Fitting a minibinder to a SnoaL-like domain

A surface that mixes flexible, oily methionines with positively charged lysines and arginines poses a double problem: a partner must cover the nonpolar atoms without stranding the charges away from water. Such a site, on a SnoaL-like domain-containing protein from the rust fungi (Pucciniales), was the target of a helical minibinder of 71 residues. Every structure and every change in binding described here was computed, and none was measured.

The target sequence was: MENPVTDVENVIRSLTEPNKASTMGMNVEKYFTEDAVLYHPFFRVTGRGGIKGIYKTLRMGTIDQKIEFHAVMFNEDKTQVTVDLTEHMNARGVPQQSGRVGLRLIVRLHLIHDTDGKYRVTKQEDNFSSDSAAIGLPVMPGLSSMVRVMKMLSGLYIGGLGNFFLSRGWFGQ

The starting binder sequence was: MTPEEKAAIAFYQIWLFLDNEGDDYEDIANSVIEEARDIYDEVDDKDPDLKALITWLINVLKELIEERRKE

As a variant of the starting design, Phe11Leu was predicted to be about as effective a binder. The swap replaced an aromatic ring in the first helix with a smaller, branched hydrocarbon. Neither version could be placed reliably on the target, and the starting design was retained.

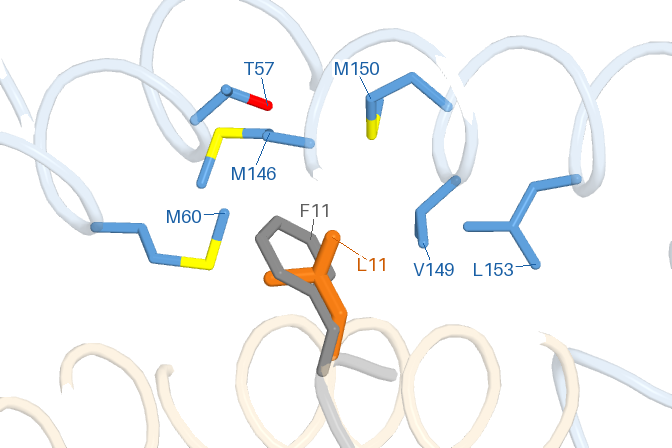
Phe11Leu, with the old side chain in gray, the new one in orange and target residues, including Met60, Val149 and Leu153, in blue. Here and below, any dashes link polar atoms that lie close in one sampled model; a bond that most other predictions lack is treated as absent in the text.

Relative to the starting design, Asp19Tyr made the modelled interaction weaker. A binder loop lost a negative charge and gained a bulky phenol, but without a dependable pose for either version, no contact could explain the decline.

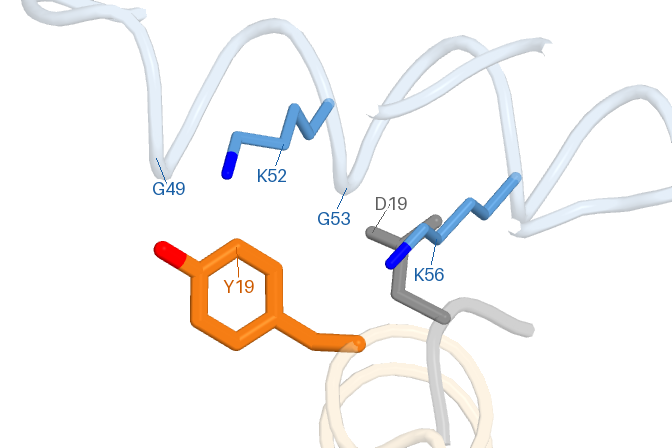
Asp19Tyr near target Lys52, Gly53 and Lys56, with the old binder laid onto the new pose.

The predicted grip of the Ala52Leu variant neither tightened nor loosened appreciably. Extra nonpolar surface on the third helix left the binder's placement as uncertain as before, and the swap was dropped.

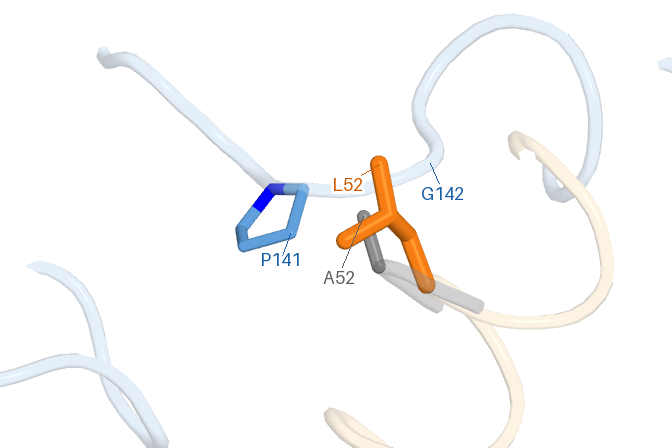
Ala52Leu beside target Pro141 and Gly142.

Within the binder's first helix, Leu16Gln left the computed affinity about the same. Trading a hydrocarbon for a polar amide did not produce a well-defined complex, so the starting sequence stood.

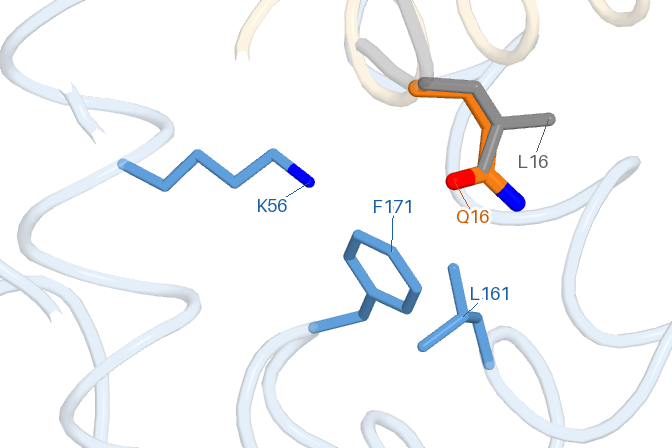
Leu16Gln with target Lys56, Leu161 and Phe171.

Bearing Asp19Gln, the binder was expected to bind less strongly than the starting design. The pose remained unresolved. Since glutamine and tyrosine differ greatly in shape yet both did worse at this loop position, the missing carboxylate was a plausible common cause.

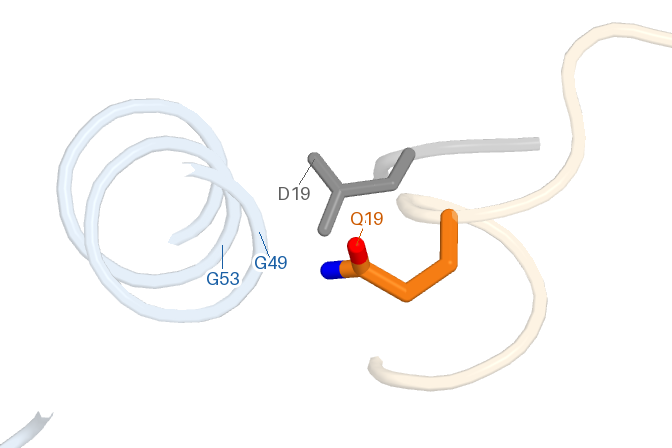
Asp19Gln near target Gly49 and Gly53, with the old binder superimposed on the new pose.

When the binder took on Ile14Val, the result was a large improvement in predicted binding. The complex now had a credible geometry, in which Val14 of the first helix rested against target Met60. Valine keeps isoleucine's branching but is one carbon smaller, which may have let the helix seat more closely, although there was no trustworthy earlier pose for comparison. This became the best design so far.

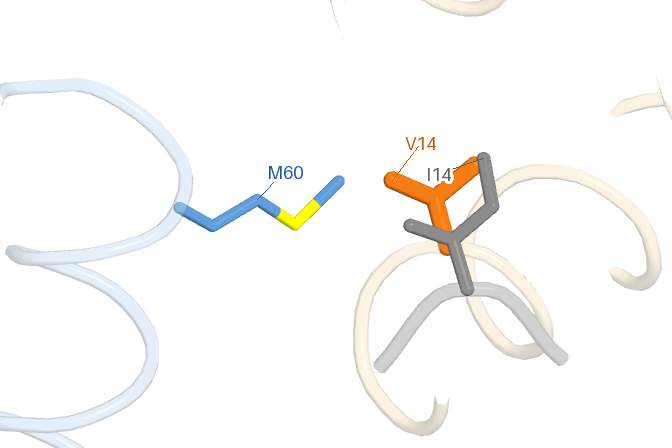
Ile14Val next to target Met60.

As a variant of the best design so far, Val60Phe was a far weaker binder in the prediction. Binder Val60, on the third helix, had lain against target Arg92, whereas with phenylalanine the binder no longer had a reliable placement. The ring was probably too large for the space beside the arginine.

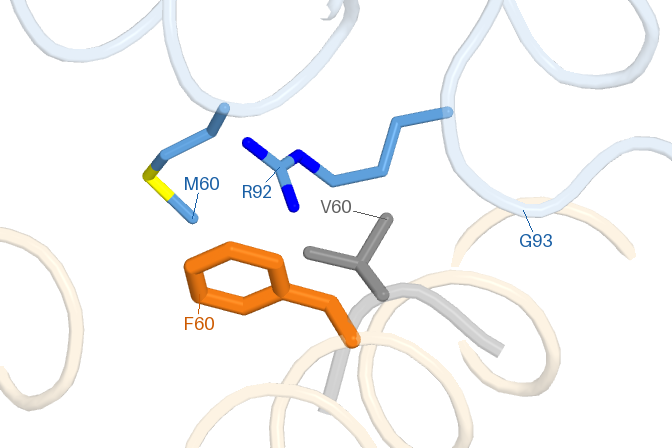
Val60Phe with target Met60, Arg92 and Gly93.

Relative to the best design so far, Lys46Asp made the computed interaction stronger, and it was carried forward with Ile14Val. Neither residue at this loop position touched the target consistently, and the loss of packing between binder Phe11 and target Met146 did not explain the gain. Reversing the charge may have improved long-range attraction to a site bordered by basic residues.

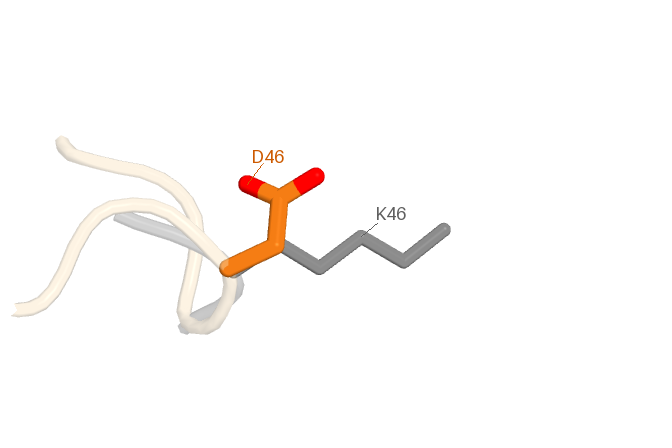
Lys46Asp, with no target residue close enough to be drawn.

The modelled grip of the Met1Glu variant loosened. At the binder's amino terminus, packing against target Trp170 gave way to a salt bridge with target Arg168. Contacts also changed along the first helix: binder Phe11 gained target Thr57 and Met146, while binder Trp15 reached target Leu153 but lost its packing on Thr57 and its backbone hydrogen bond to Lys56. An ion pair at a chain end apparently did not repay what was given up, and methionine stayed.

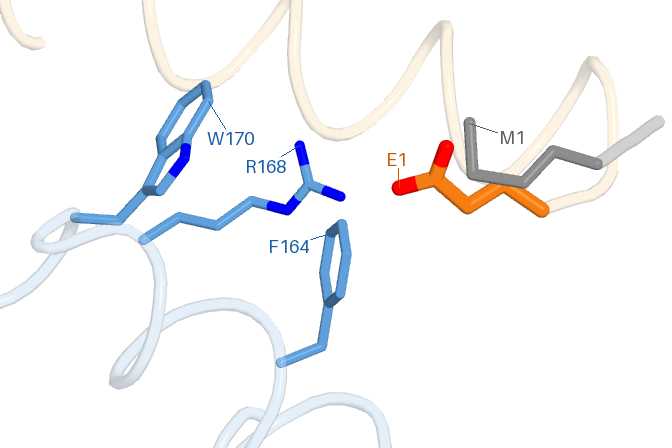
Met1Glu with target Phe164, Arg168 and Trp170.

Within the binder, Leu18Phe increased the predicted affinity. Leucine, at the end of the first helix, had touched target Lys56 and Met60; phenylalanine kept both and also reached Arg59. A broad, flat ring can lie along the hydrocarbon stems of lysine and arginine, which likely accounted for the benefit. The swap joined the best design so far.

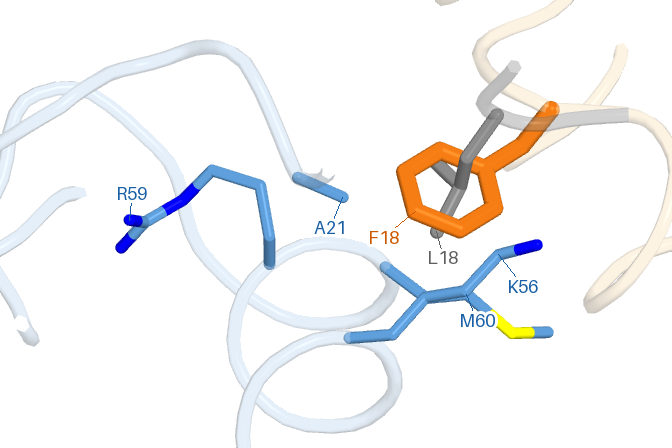
Leu18Phe among target Ala21, Lys56, Arg59 and Met60.

Bearing Tyr25Leu, the binder was computed to bind with essentially unchanged strength. Neither side chain at this second-helix position made lasting contact with the target. Elsewhere, binder Asp19 met target Ala21, while binder Phe11 and Trp56 left target Met150 and Gly61, respectively, with no evident net effect. Tyrosine was kept.

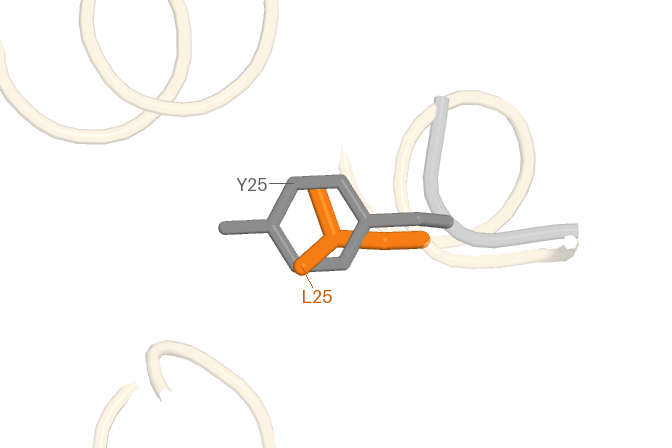
Tyr25Leu, with no target residue near enough to appear.

With Glu63Ser, the result was a large loss of predicted binding. Glutamate on the third helix had packed against target Arg92 and hydrogen-bonded to the backbone of Gly93. Serine still touched Arg92 and even formed a hydrogen bond with it, but the backbone bond vanished and the binder shifted, separating its Ala8 from target Val149 and its Ile9 from target Trp170. The reach and charge of glutamate seemed to help hold the whole binder in register.

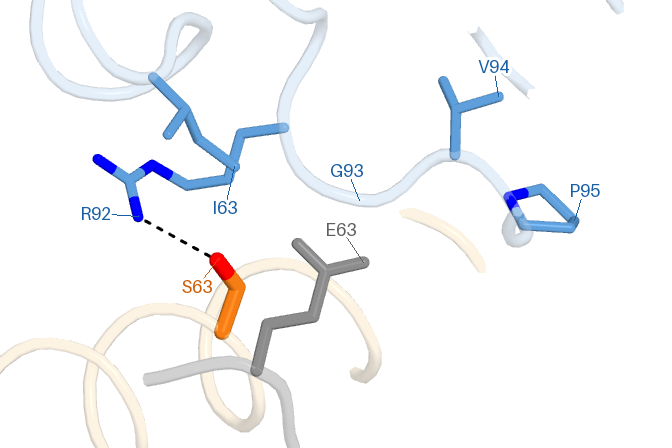
Glu63Ser beside target Arg92, Gly93, Val94 and Pro95.

As a variant of the best design so far, Phe11Tyr was predicted to be a much weaker binder. Both rings sat against target Met60, Val149, Met150 and Leu153, and binder Gln13 even gained a contact with target Phe171, so lost packing was no explanation. More likely, the added hydroxyl gave up water without finding a good partner in this oily pocket. Leucine, tolerated here earlier, was nonpolar, though that comparison lacked a settled pose.

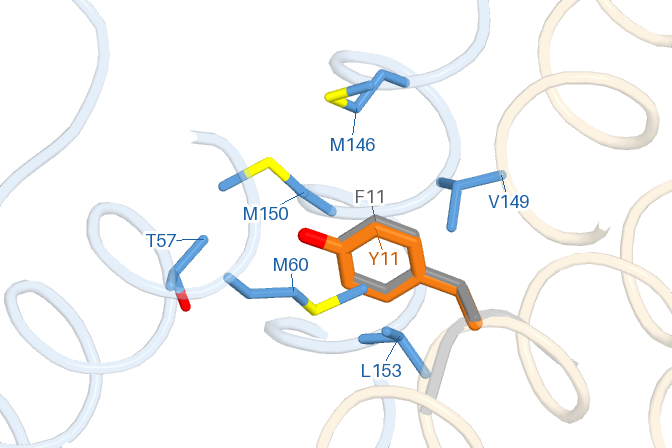
Phe11Tyr among target Met60, Val149, Met150 and Leu153.

Relative to the best design so far, Phe18Trp made the modelled interaction far weaker. The indole kept target Lys56, Arg59 and Met60 and added Arg92, but the binder moved, and its Ala8, Ile9 and Phe11 parted from target Val149, Trp170 and Met150, respectively. Position 18 thus appeared to have an optimal size, with phenylalanine covering more than leucine and tryptophan displacing the helix.

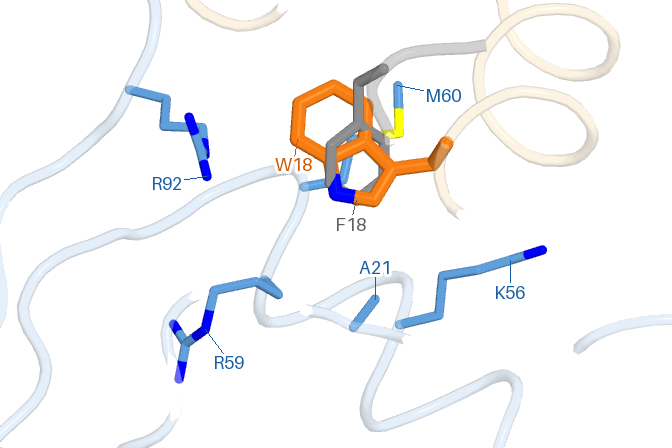
Phe18Trp with target Lys56, Arg59, Met60 and Arg92.

The computed grip of the Glu21Val variant loosened sharply. This loop glutamate had only grazed target Lys20, and valine made no persistent contact. Binder Asp47 gained a salt bridge to target Arg148, but binder Ile9 and Phe11 lost packing, and binder Asp49 lost its hydrogen bond to the backbone of target Gly142. So light a local contact hardly explained so large an effect; the lost charge or an altered loop shape may have contributed.

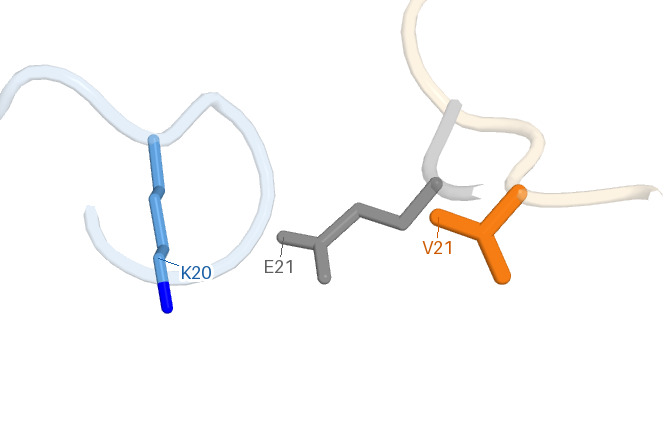
Glu21Val near target Lys20.

Within the first helix, Trp15Leu greatly decreased the binder's expected affinity. Tryptophan had covered target Gly53, Lys56, Thr57 and Met60, with a hydrogen bond to Thr57 and another from its backbone to Lys56. Leucine lost Gly53 and the hydrogen bonding, and new packing by binder Glu4, Ala8 and Phe11 did not compensate. The indole's combination of a wide face and a polar NH presumably suited this partly polar stretch of target helix.

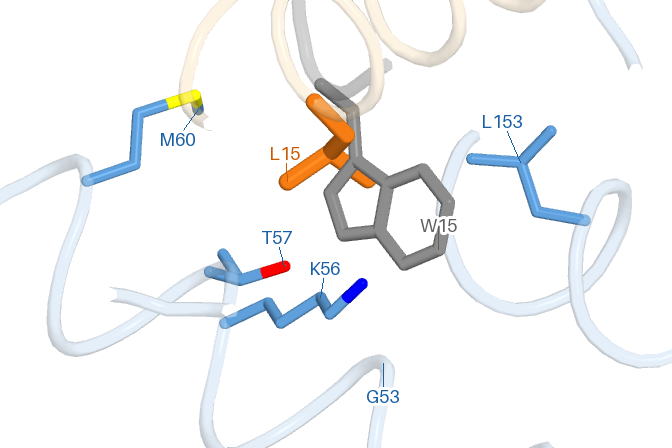
Trp15Leu against target Gly53, Lys56, Thr57 and Met60.

Bearing Leu16His, the binder was predicted to bind more strongly, and the swap was kept. Both residues merely brushed target Lys56 from the first helix. Elsewhere, binder Glu4 gained packing against target Arg148 and binder Asn59 lost it with target Pro95, which left the cause unclear. Histidine may suit the edge of the interface, but polarity alone was a doubtful explanation, since glutamine had made no difference in the starting design.

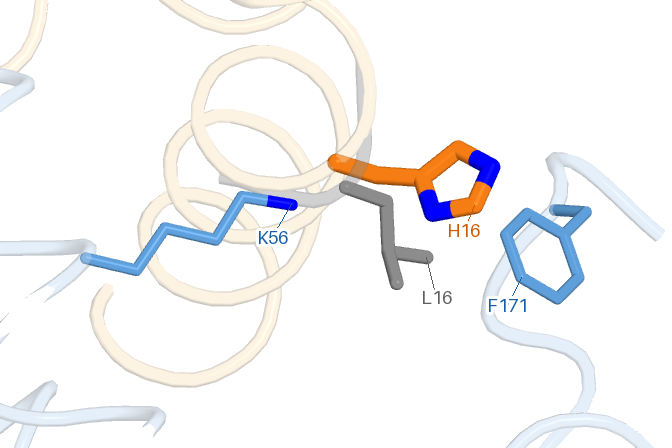
Leu16His with target Lys56 and Phe171.

When the binder took on Leu50Tyr, the result was a large loss of computed binding. Leucine, early in the third helix, had rested on target Ser145 and hydrogen-bonded to it through the backbone. Tyrosine kept the packing but bonded to target Arg148 instead, while binder Glu4 lost its salt bridge to that arginine and the first helix exchanged several packing partners. The longer side chain may have intruded on an arginine that was already well paired.

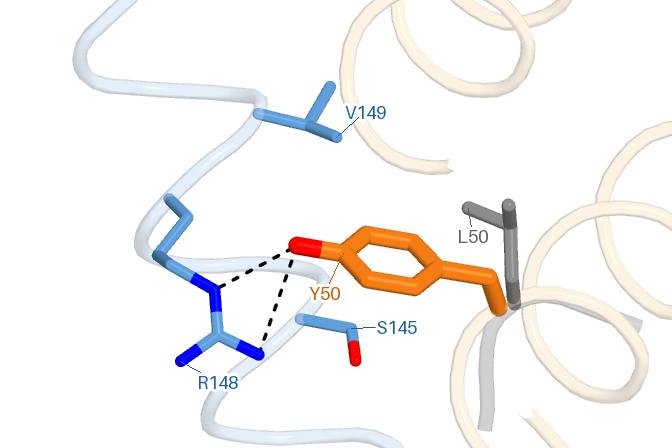
Leu50Tyr beside target Ser145, Arg148 and Val149.

The best design overall combined Ile14Val, Leu16His, Leu18Phe and Lys46Asp, and was predicted to bind far better than the start, with a well-defined interface. Its sequence was: MTPEEKAAIAFYQVWHFFDNEGDDYEDIANSVIEEARDIYDEVDDDDPDLKALITWLINVLKELIEERRKE

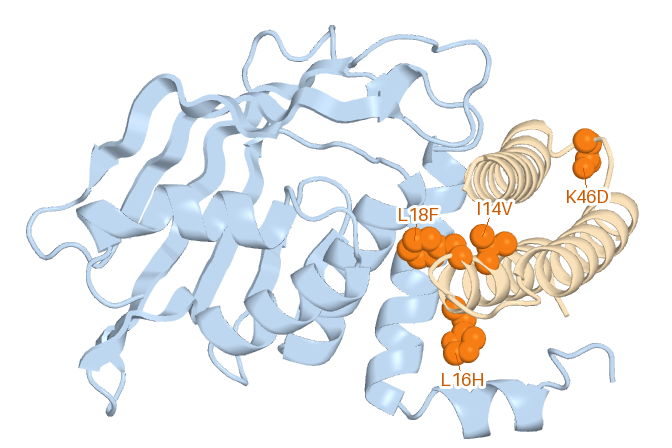
The whole final complex, with the target in pale blue, the binder in pale orange and the side chains that differ from the start as orange spheres.

Taken together, the predictions favored a first helix fitted closely around target Met60. The binder was best served by a nonpolar ring at position 11, facing target Met146, Val149, Met150 and Leu153, a compact valine at 14, a hydrogen-bonding tryptophan at 15 and phenylalanine at 18, with methionine at 1 reaching target Trp170. On the third helix, they favored modest aliphatic side chains at 50 and 60 and a glutamate at 63 long enough to reach the backbone of target Gly93. Binder Leu53 and Trp56 also covered the nonpolar patch, although neither was varied.

Around this core, the predictions favored acidic residues. In the final model, binder Glu4, Asp19, Glu21 and Glu67 paired with target Arg148, Lys56, Lys20 and Arg92, respectively. Aspartate at 46 and histidine at 16 helped despite little or no direct contact. The changes to avoid were removing the acids at 19, 21 or 63, trading packing for charge at 1, burying a hydroxyl at 11, shrinking the side chain at 15, and placing oversized rings at 18, 50 or 60, even where they offered a new local contact.